The target surface under this nanobody is made up of a long loop near the start of the chain, one face of a helix, and a patch formed by a strand and nearby loops. It belongs to a type III restriction-modification system methyltransferase from Pseudomonadota. All structures and binding outcomes here come from prediction, and none is measured.

Target sequence: MNTDFDPQIDFLPKIDLNNEQLHQLLTTWRVFDGCRLTEKVETFDLAGYTAYCCRQHLYLLASGFTSESVKALIERLDHDKDFVPERIVLFGENIDSAMQKELAQAVKTYANKKGLNNLSVLARY

Starting nanobody: EVQLVESGGGLVQTGDSLRLSCAASGSTLPISIAAWFRQAPGKQRELVARVHLELGPVYADFAKVRFTISRDTAKQTVYLQMSSLRPEDTAVYYCAVRIRGKSYWGQGTQVTVSS

The predicted pose of the binder on its target:
């Protein structure tokens, strides 16, 4: 019985964005969210993971987001007074459901601890 | 339960065209990624084309000129238009879709191109 195919494991290989697609997705989503094209997009390093921010929206687009990235994000929220996102938007094609849940729980716990009522996590596909 | 049904395969001659269809049923949620793969005997499955809802299509090098992926969102159907077919295009063609991060595959449709 030789089967080389498992639908749950042999999924669409490599949906990783190249730089052009990542730029296109970021532009589309930040404009949808009200960021003007003339506004600066800031970058943030989260333990080696690059995140993008415009108009208080933090975008997590690339693959490679891990538990270390979650920890780095929470630490940055706590220690960088100029880092004040209100919405965290993640690309669900690159950040799986387990990691999405971990991030959402960590953000919710942090927001509750600090009394923040306008910090949220949203997955887009 | 999401199910995919491919159709449109068959036996054709070199230079012919075929249009493959893949109808998705069992969900009203948007398909974020639709793709076609193919697998020839003794070879690994390879991407032919994929299309993301926001990013548009990406094609394998062999498909860039001769094949077009498209979709009809109202019918939840994905298409692959194949033209100028060659014997090396002979394979089982599989439709795949992703809905809310979960992947679904069709059972495949055979395309055979004779010389």
């Amino acid at each position: 019985m030789n089967t080389d195919f498992d639908p749950q494991i042999d999924f669409l290989p490599k949906i990783d964005l190249n730089n052009e697609q990542l730029h296109q997705l970021l532009t589309t989503w930040r404009v949808f969210d009200g960021c003007r094209l003339t506004e600066k997009v800031e970058t943030f390093d989260l333990a080696g993971y690059t995140a993008y921010c415009c108009r208080q929206h933090l975008y997590l687009l690339a693959s490679g987001f891990t538990s270390e990235s979650v920890k780095a994000l929470i630490e940055r929220l706590d220690h960088d007074k100029d880092f004040v996102p209100e919405r965290i938007v993640l690309f669900g094609e690159n950040i799986d459901s387990a990691m999405q849940k971990e991030l959402a729980q960590a953000v919710k716990t942090y927001a509750n601890k600090k009394g923040l009522n306008n910090l949220s996590v949203l997955a887009r596909y | 339960e999401v199910q995919l049904v491919e159709s449109g395969g068959g036996l054709v001659q070199t230079g012919d065209s075929l249009r493959l269809s893949c109808a998705a049923s069992g969900s009203t949620l948007p398909i974020s990624i639709a793709a076609w793969f193919r697998q020839a005997p003794g070879k690994q499955r390879e991407l032919v084309a994929r299309v993301h809802l926001e990013l548009g299509p990406v094609y394998a090098d062999f498909a860039k000129v001769r094949f077009t992926i498209s979709r009809d969102t109202a019918k939840q159907t994905v298409y692959l238009q194949m033209s100028s077919l060659r014997p090396e295009d002979t394979a089982v063609y599989y439709c795949a879709v992703r809905i809310r991060g979960k992947s679904y595959w069709g059972q495949g449709t055979q395309v055979t191109v004779s010389s």

Residues are numbered sequentially along each chain, without an antibody numbering scheme. Every substitution is in the binder and is judged against the parent sequence, meaning the best design up to that point.

## Design 1: G101L

Binder G101, in CDR3, only grazes target Y125. Could G101L give the binder a tighter hold on the target?

No, the predicted hold is much looser, and no reliable binding arrangement emerges. So light a contact explains little, but the loop may need glycine's backbone freedom.

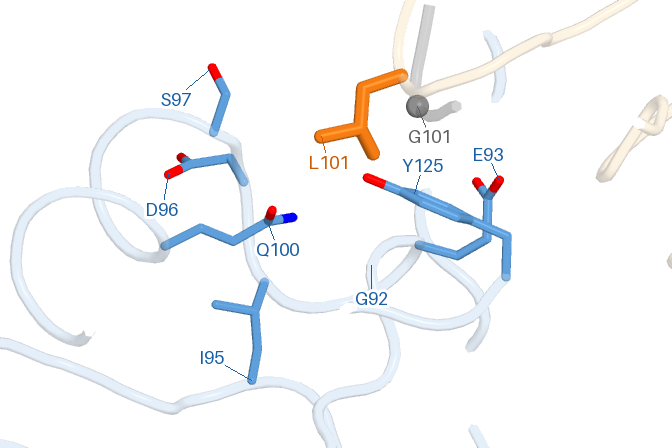
G101L near target E93 and Y125, with the old side chain gray, the new one orange and target residues blue. Dashes in these pictures mark polar contacts in a single prediction; the discussion ignores those that don't recur across predictions.

## Design 2: S32R

In CDR1, binder S32 hydrogen-bonds to target E93 and rests against target Y125. True or false: S32R would cost the binder some of its binding.

True, predicted binding is lost, and the binder cannot be placed with confidence. Arginine could in principle pair with glutamate, but may be too long for the space serine occupies.

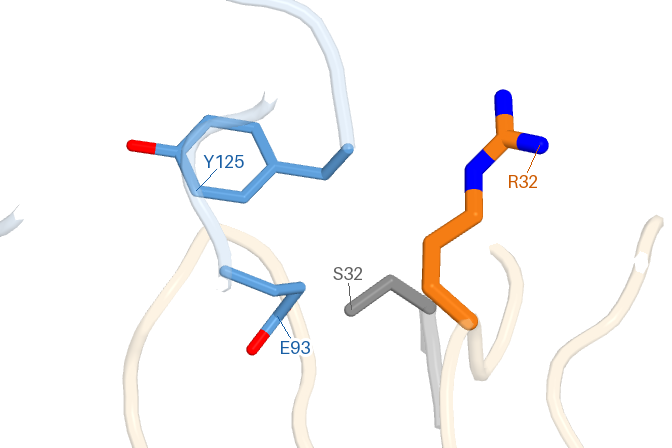
S32R with target E93 and Y125.

## Design 3: S32F

Binder S32 again starts between target E93 and Y125. What is the effect of S32F on binding?

Unfavourable: predicted binding suffers, and the placement is again uncertain. Phenylalanine cannot replace the hydroxyl's hydrogen bond. Both substitutions suggest that this site suits a small polar residue.

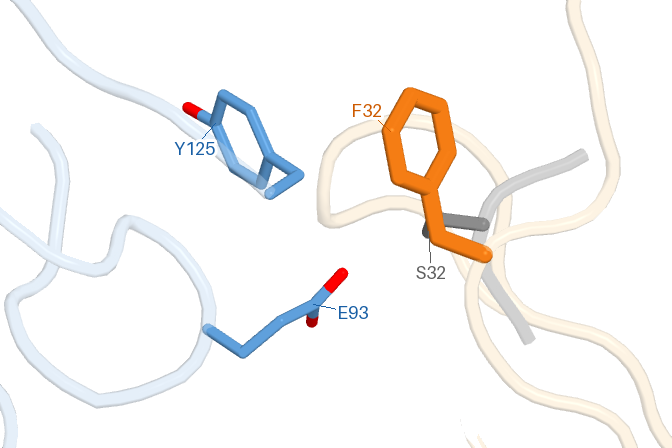
S32F with target E93 and Y125.

## Design 4: E54L

Binder E54, in CDR2, lies against L25 on the target helix. For the E54L variant, which way does binding move, if at all?

Upward: predicted binding improves, and E54L enters the parent sequence. Leucine contacts target W29, while its backbone hydrogen-bonds to target Q24. This greasy helix face probably accepts a hydrocarbon more readily than a carboxylate, which is costly to strip of water.

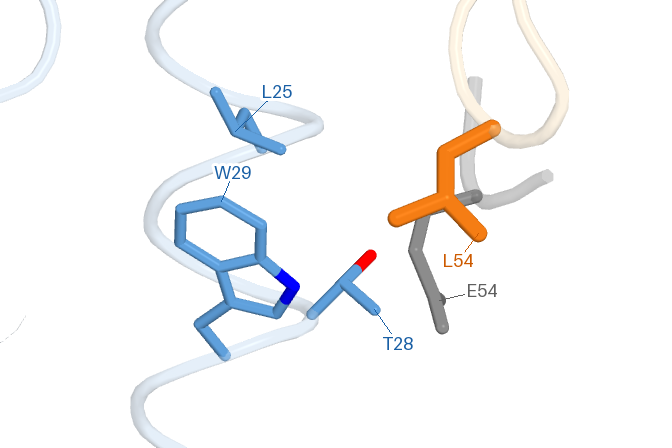
E54L with target L25, T28 and W29.

## Design 5: L54I

Binder L54 now touches target W29 and bonds through its backbone to target Q24. Does L54I make a better, worse or equivalent binder?

A better binder is predicted, and I54 is carried forward. It keeps both contacts and adds target L25 and T28. The two side chains are isomers, so the gain probably comes from shape, with isoleucine's earlier branch fitting the helix more closely.

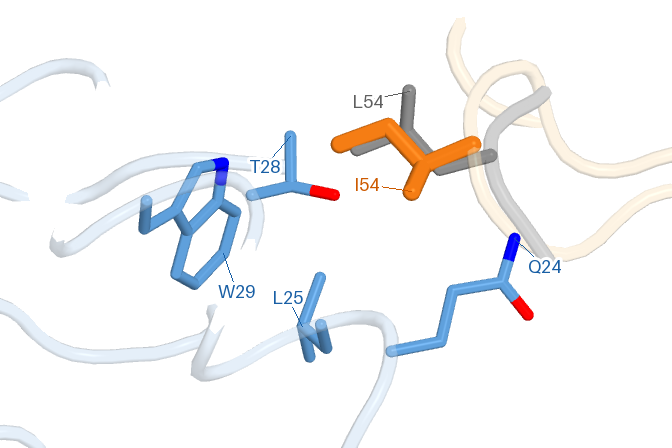
L54I with target Q24, L25, T28 and W29.

## Design 6: R50V

Binder R50, in CDR2, makes only a glancing contact with target I15. Is R50V likely to make the binder stickier?

No, it is predicted to be far less sticky, with no dependable placement on the target. The faint original contact does not account for a loss this large.

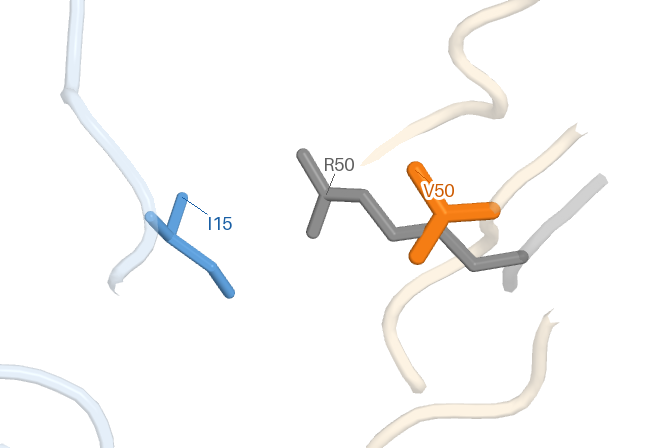
R50V with target I15.

## Design 7: G101Y

Binder G101 still just brushes target Y125. Could G101Y tighten the hold?

No, the modelled hold is looser. Tyrosine, too, only brushes Y125. Binder I33 and S103 pick up target L12 and F11 respectively, but binder R100 leaves Y125. The ring adds little contact of its own and may disturb the loop.

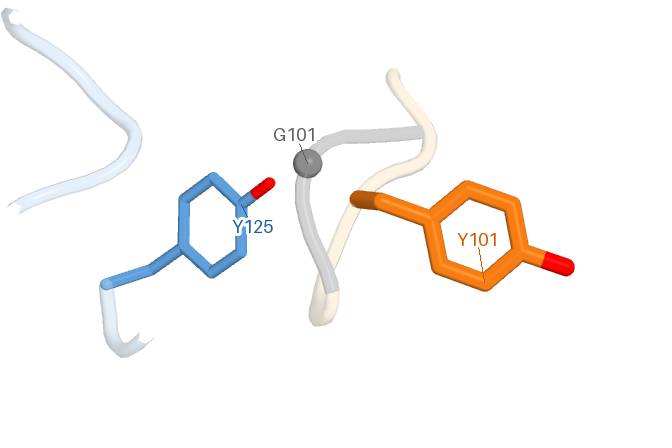
G101Y with target Y125.

## Design 8: R98Q

Binder R98, in CDR3, forms a salt bridge with target E93. True or false: R98Q would give up some binding.

True, and the predicted loss is large. Glutamine leans on target L12 without bridging to E93, and binder R100 loses target Y125. A neutral amide apparently cannot stand in for the positive charge.

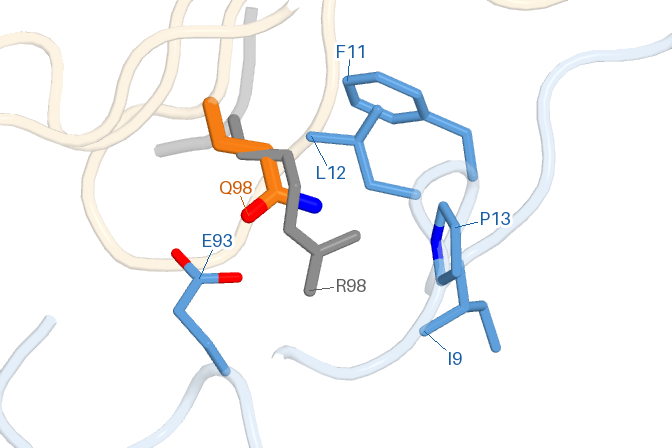
R98Q with target F11, L12 and E93.

## Design 9: H52A

The ring of binder H52, in CDR2, sits against target I15 and F91. How would you characterise the effect of H52A?

Strongly unfavourable: predicted binding suffers badly, and no trustworthy arrangement is found. A methyl group probably leaves a gap where the ring covered two hydrophobic side chains.

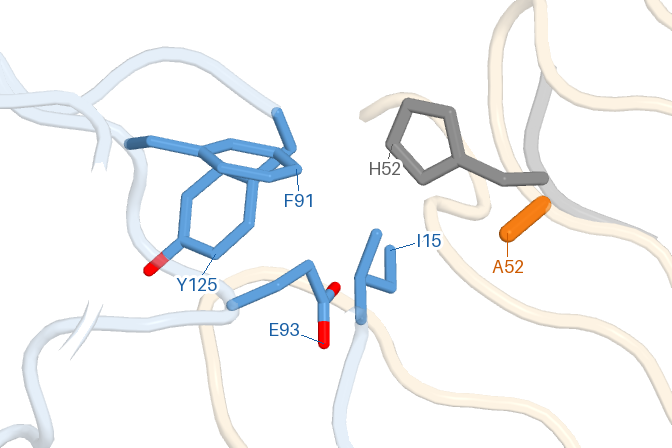
H52A with target I15, F91, E93 and Y125.

## Design 10: L55E

Binder L55, also in CDR2, nestles among target I15, Q21, Q24, L25 and F91. In which direction, if any, does L55E change binding?

Sharply downward: predicted binding deteriorates, and the binder's position becomes uncertain. The likely cause is a charge pushed into a largely hydrophobic hollow with no positive partner among these residues.

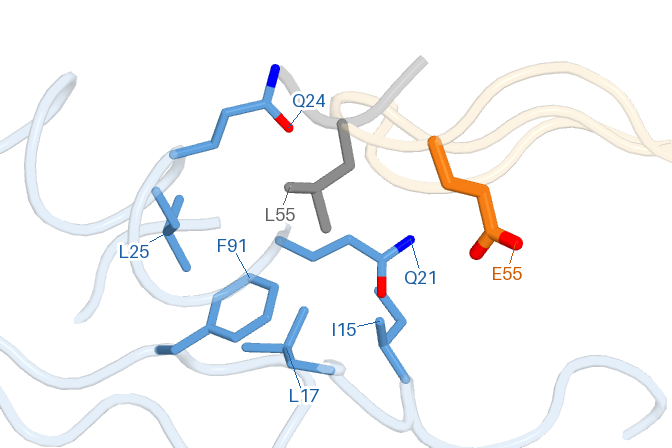
L55E with target I15, Q21, Q24, L25 and F91.

## Design 11: L53K

Binder L53, in CDR2, scarcely reaches target Y125. Is the L53K variant better, worse or equivalent?

It is predicted to be better, and K53 joins I54 in the parent sequence. Lysine hydrogen-bonds to the backbone of Y125, the last residue of the target chain shown. Binder S103 also gains target D10, while binder R100 lets go of Y125. Lysine's reach and amino group seem to supply a polar link that leucine's side chain cannot.

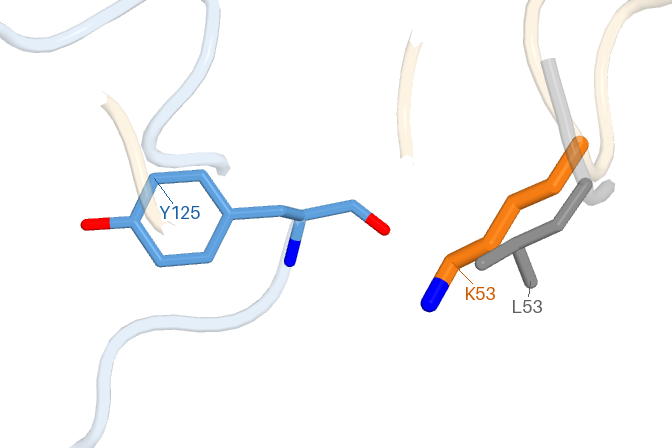
L53K with target Y125.

## Design 12: R50V

In the new parent sequence, binder R50 skims target P13 and I15. Is R50V likely to add stickiness in this setting?

No, the prediction is again far less sticky. Valine keeps no consistent contact with the target, and binder S103 loses target D10. Arginine may support neighbouring binder residues or contribute through its charge, but the contacts leave this unresolved.

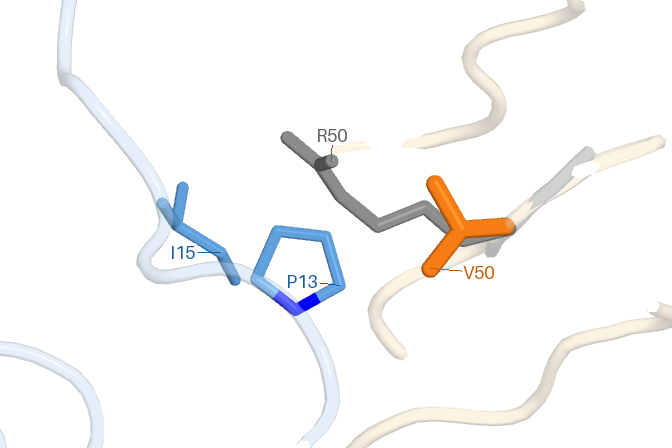
R50V with target P13 and I15.

## Design 13: I33W

Binder I33, in CDR1, lies against target I15 and E93. Could I33W give a firmer grip?

No, the computed grip is much looser. Tryptophan keeps both neighbours and adds target F11 and L12, but the binder moves. Binder F37 trades L12 for F11, and binder H52 loses target I15 and F91. The bulky ring seems to win its contacts by displacing others.

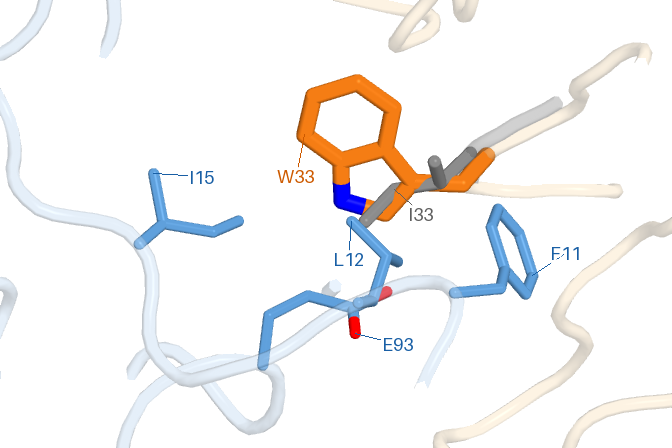
I33W with target F11, L12, I15 and E93.

## Design 14: G101K

Binder G101 remains at the edge of target Y125. True or false: G101K would sacrifice binding.

True, much predicted binding is lost, even though lysine now lies against Y125. The contacts offer no explanation. Aliphatic, aromatic and charged replacements all fare worse, which points toward a need for glycine's flexibility or lack of a side chain.

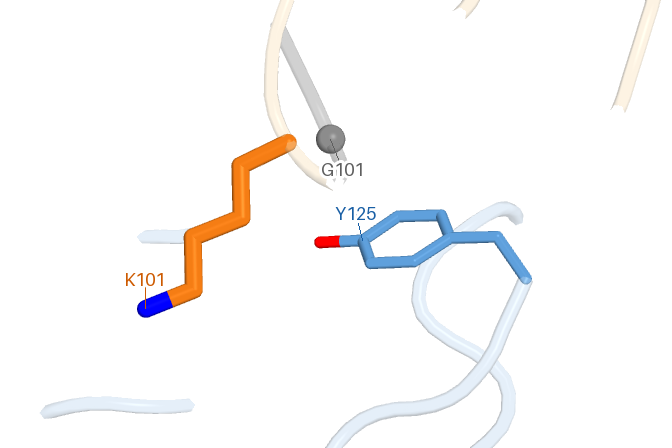
G101K with target Y125.

## Design 15: I54S

Binder I54 covers target L25, T28 and W29, with a backbone hydrogen bond to target Q24. What effect does I54S have?

A very unfavourable one: predicted binding falls steeply. The backbone bond survives, but the three packing contacts vanish, and binder S103 loses target D10. This suggests that the value of position 54 lies mainly in its hydrophobic side chain.

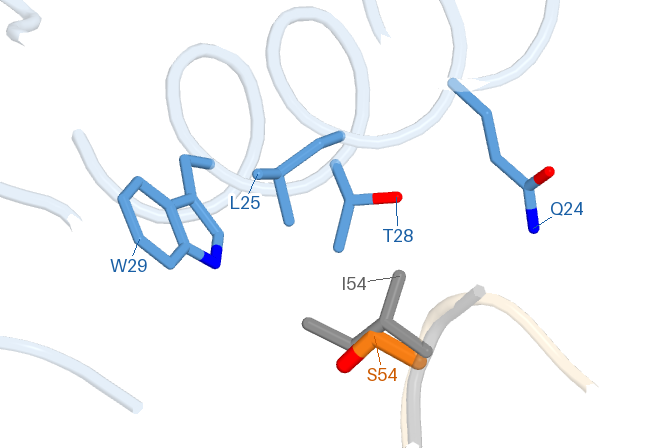
I54S with target Q24, L25, T28 and W29.

## Design 16: R98M

Binder R98 now touches target L12 as well as contacting and salt-bridging to target E93. Which way, if either, does R98M send binding?

Far downward, according to the prediction. Methionine still touches both residues but forms no salt bridge, and binder S103 parts from target D10. With the packing preserved, the missing charge is the likeliest cause.

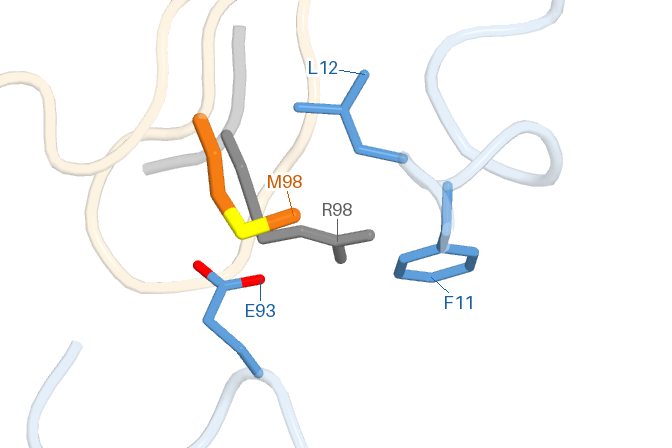
R98M with target F11, L12 and E93.

## Design 17: I33E

Binder I33 offers an uncharged surface to target I15 and E93. Evaluate I33E: better, worse or equivalent?

A far worse binder is predicted. Glutamate touches target L12 and lies near E93, where the like charges probably repel. Binder R50 gains contact with target L12 and P13, including a hydrogen bond to the P13 backbone. However, binder K53 loses its bond to target Y125, and binder S103 loses target D10.

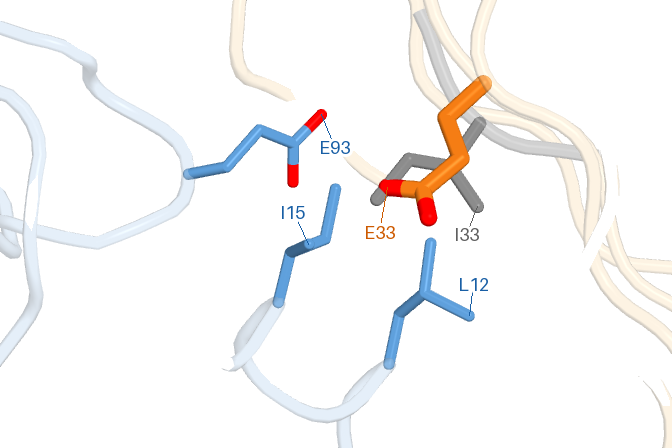
I33E with target L12, I15 and E93.

## Design 18: R98I

Binder R98 spans target L12 and E93, pairing its charge with the latter. Is R98I likely to make the binder stickier?

No, it is expected to be much less sticky. The binder settles differently, with isoleucine against target Y125, while binder R50 contacts target I15 and takes over the bridge to E93. Binder S32, I33 and R45 lose their respective links to target E93, I15 and F5. A bridge from elsewhere apparently cannot make up for the original arrangement.

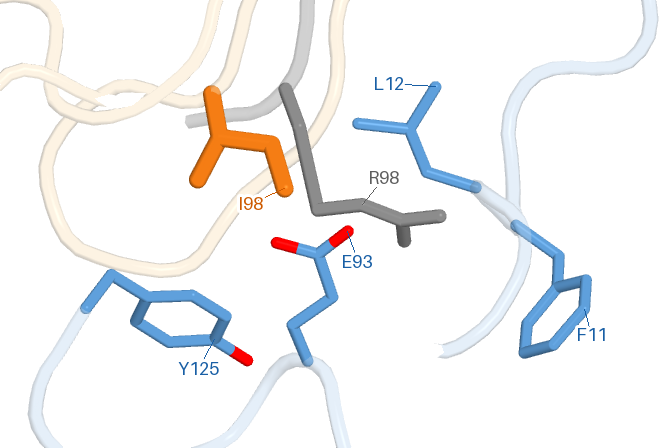
R98I with target F11, L12, E93 and Y125.

## Design 19: S103K

Binder S103, in CDR3, rests against target D10. Could S103K strengthen the hold?

No, a looser hold is predicted. Lysine lies against target F11 instead of pairing with D10, and binder F37 also gains F11. A nearby acid does not guarantee a salt bridge, perhaps because the longer side chain overshoots it.

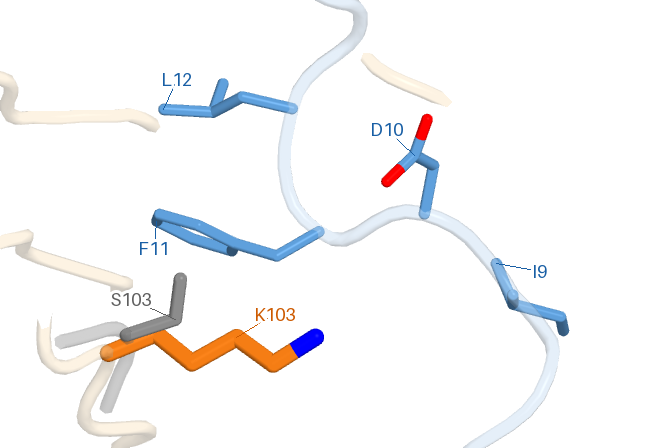
S103K with target D10, F11 and L12.

## What this target wants

The best design is design 11, which differs from the start by L53K and E54I, the latter reached by way of leucine. Its predicted binding is far better than that of the starting nanobody, and its modelled interface is moderately confident.

Final sequence: EVQLVESGGGLVQTGDSLRLSCAASGSTLPISIAAWFRQAPGKQRELVARVHKILGPVYADFAKVRFTISRDTAKQTVYLQMSSLRPEDTAVYYCAVRIRGKSYWGQGTQVTVSS

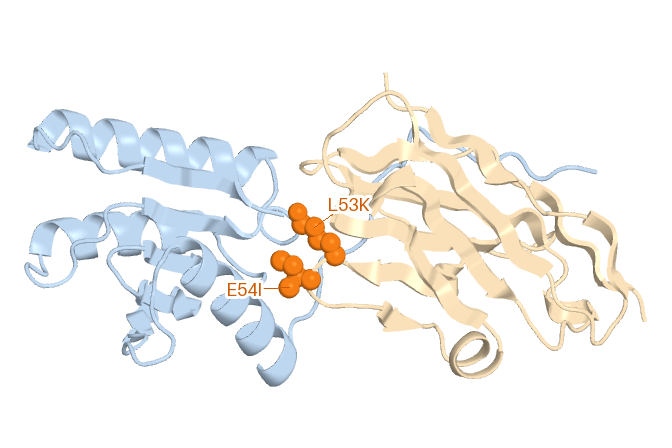
The final complex, with the target pale blue, the binder pale orange and the changed side chains, K53 and I54, as orange spheres.

The predictions favour hydrophobic coverage of the target helix and its neighbours by CDR2. Binder position 54 does best with isoleucine against target L25, T28 and W29. Binder L55 and the ring of H52 cover target I15 and F91, while lysine at binder position 53 reaches the backbone of target Y125.

Around target E93, they favour a positive arginine at binder position 98, a small hydrogen-bonding serine at 32 and a moderately sized hydrophobe at 33. They also favour keeping binder R50, G101 and S103, for reasons the contacts leave unclear. Binder framework residues R45, Y94 and W105 meet target F5, and binder F37 meets target L12, but their importance is untested.

The changes the predictions disfavour are acids at binder positions 33, 54 or 55, extra bulk at 32, 33 or 101, small side chains at 52 or 54, and loss of the charge at 98.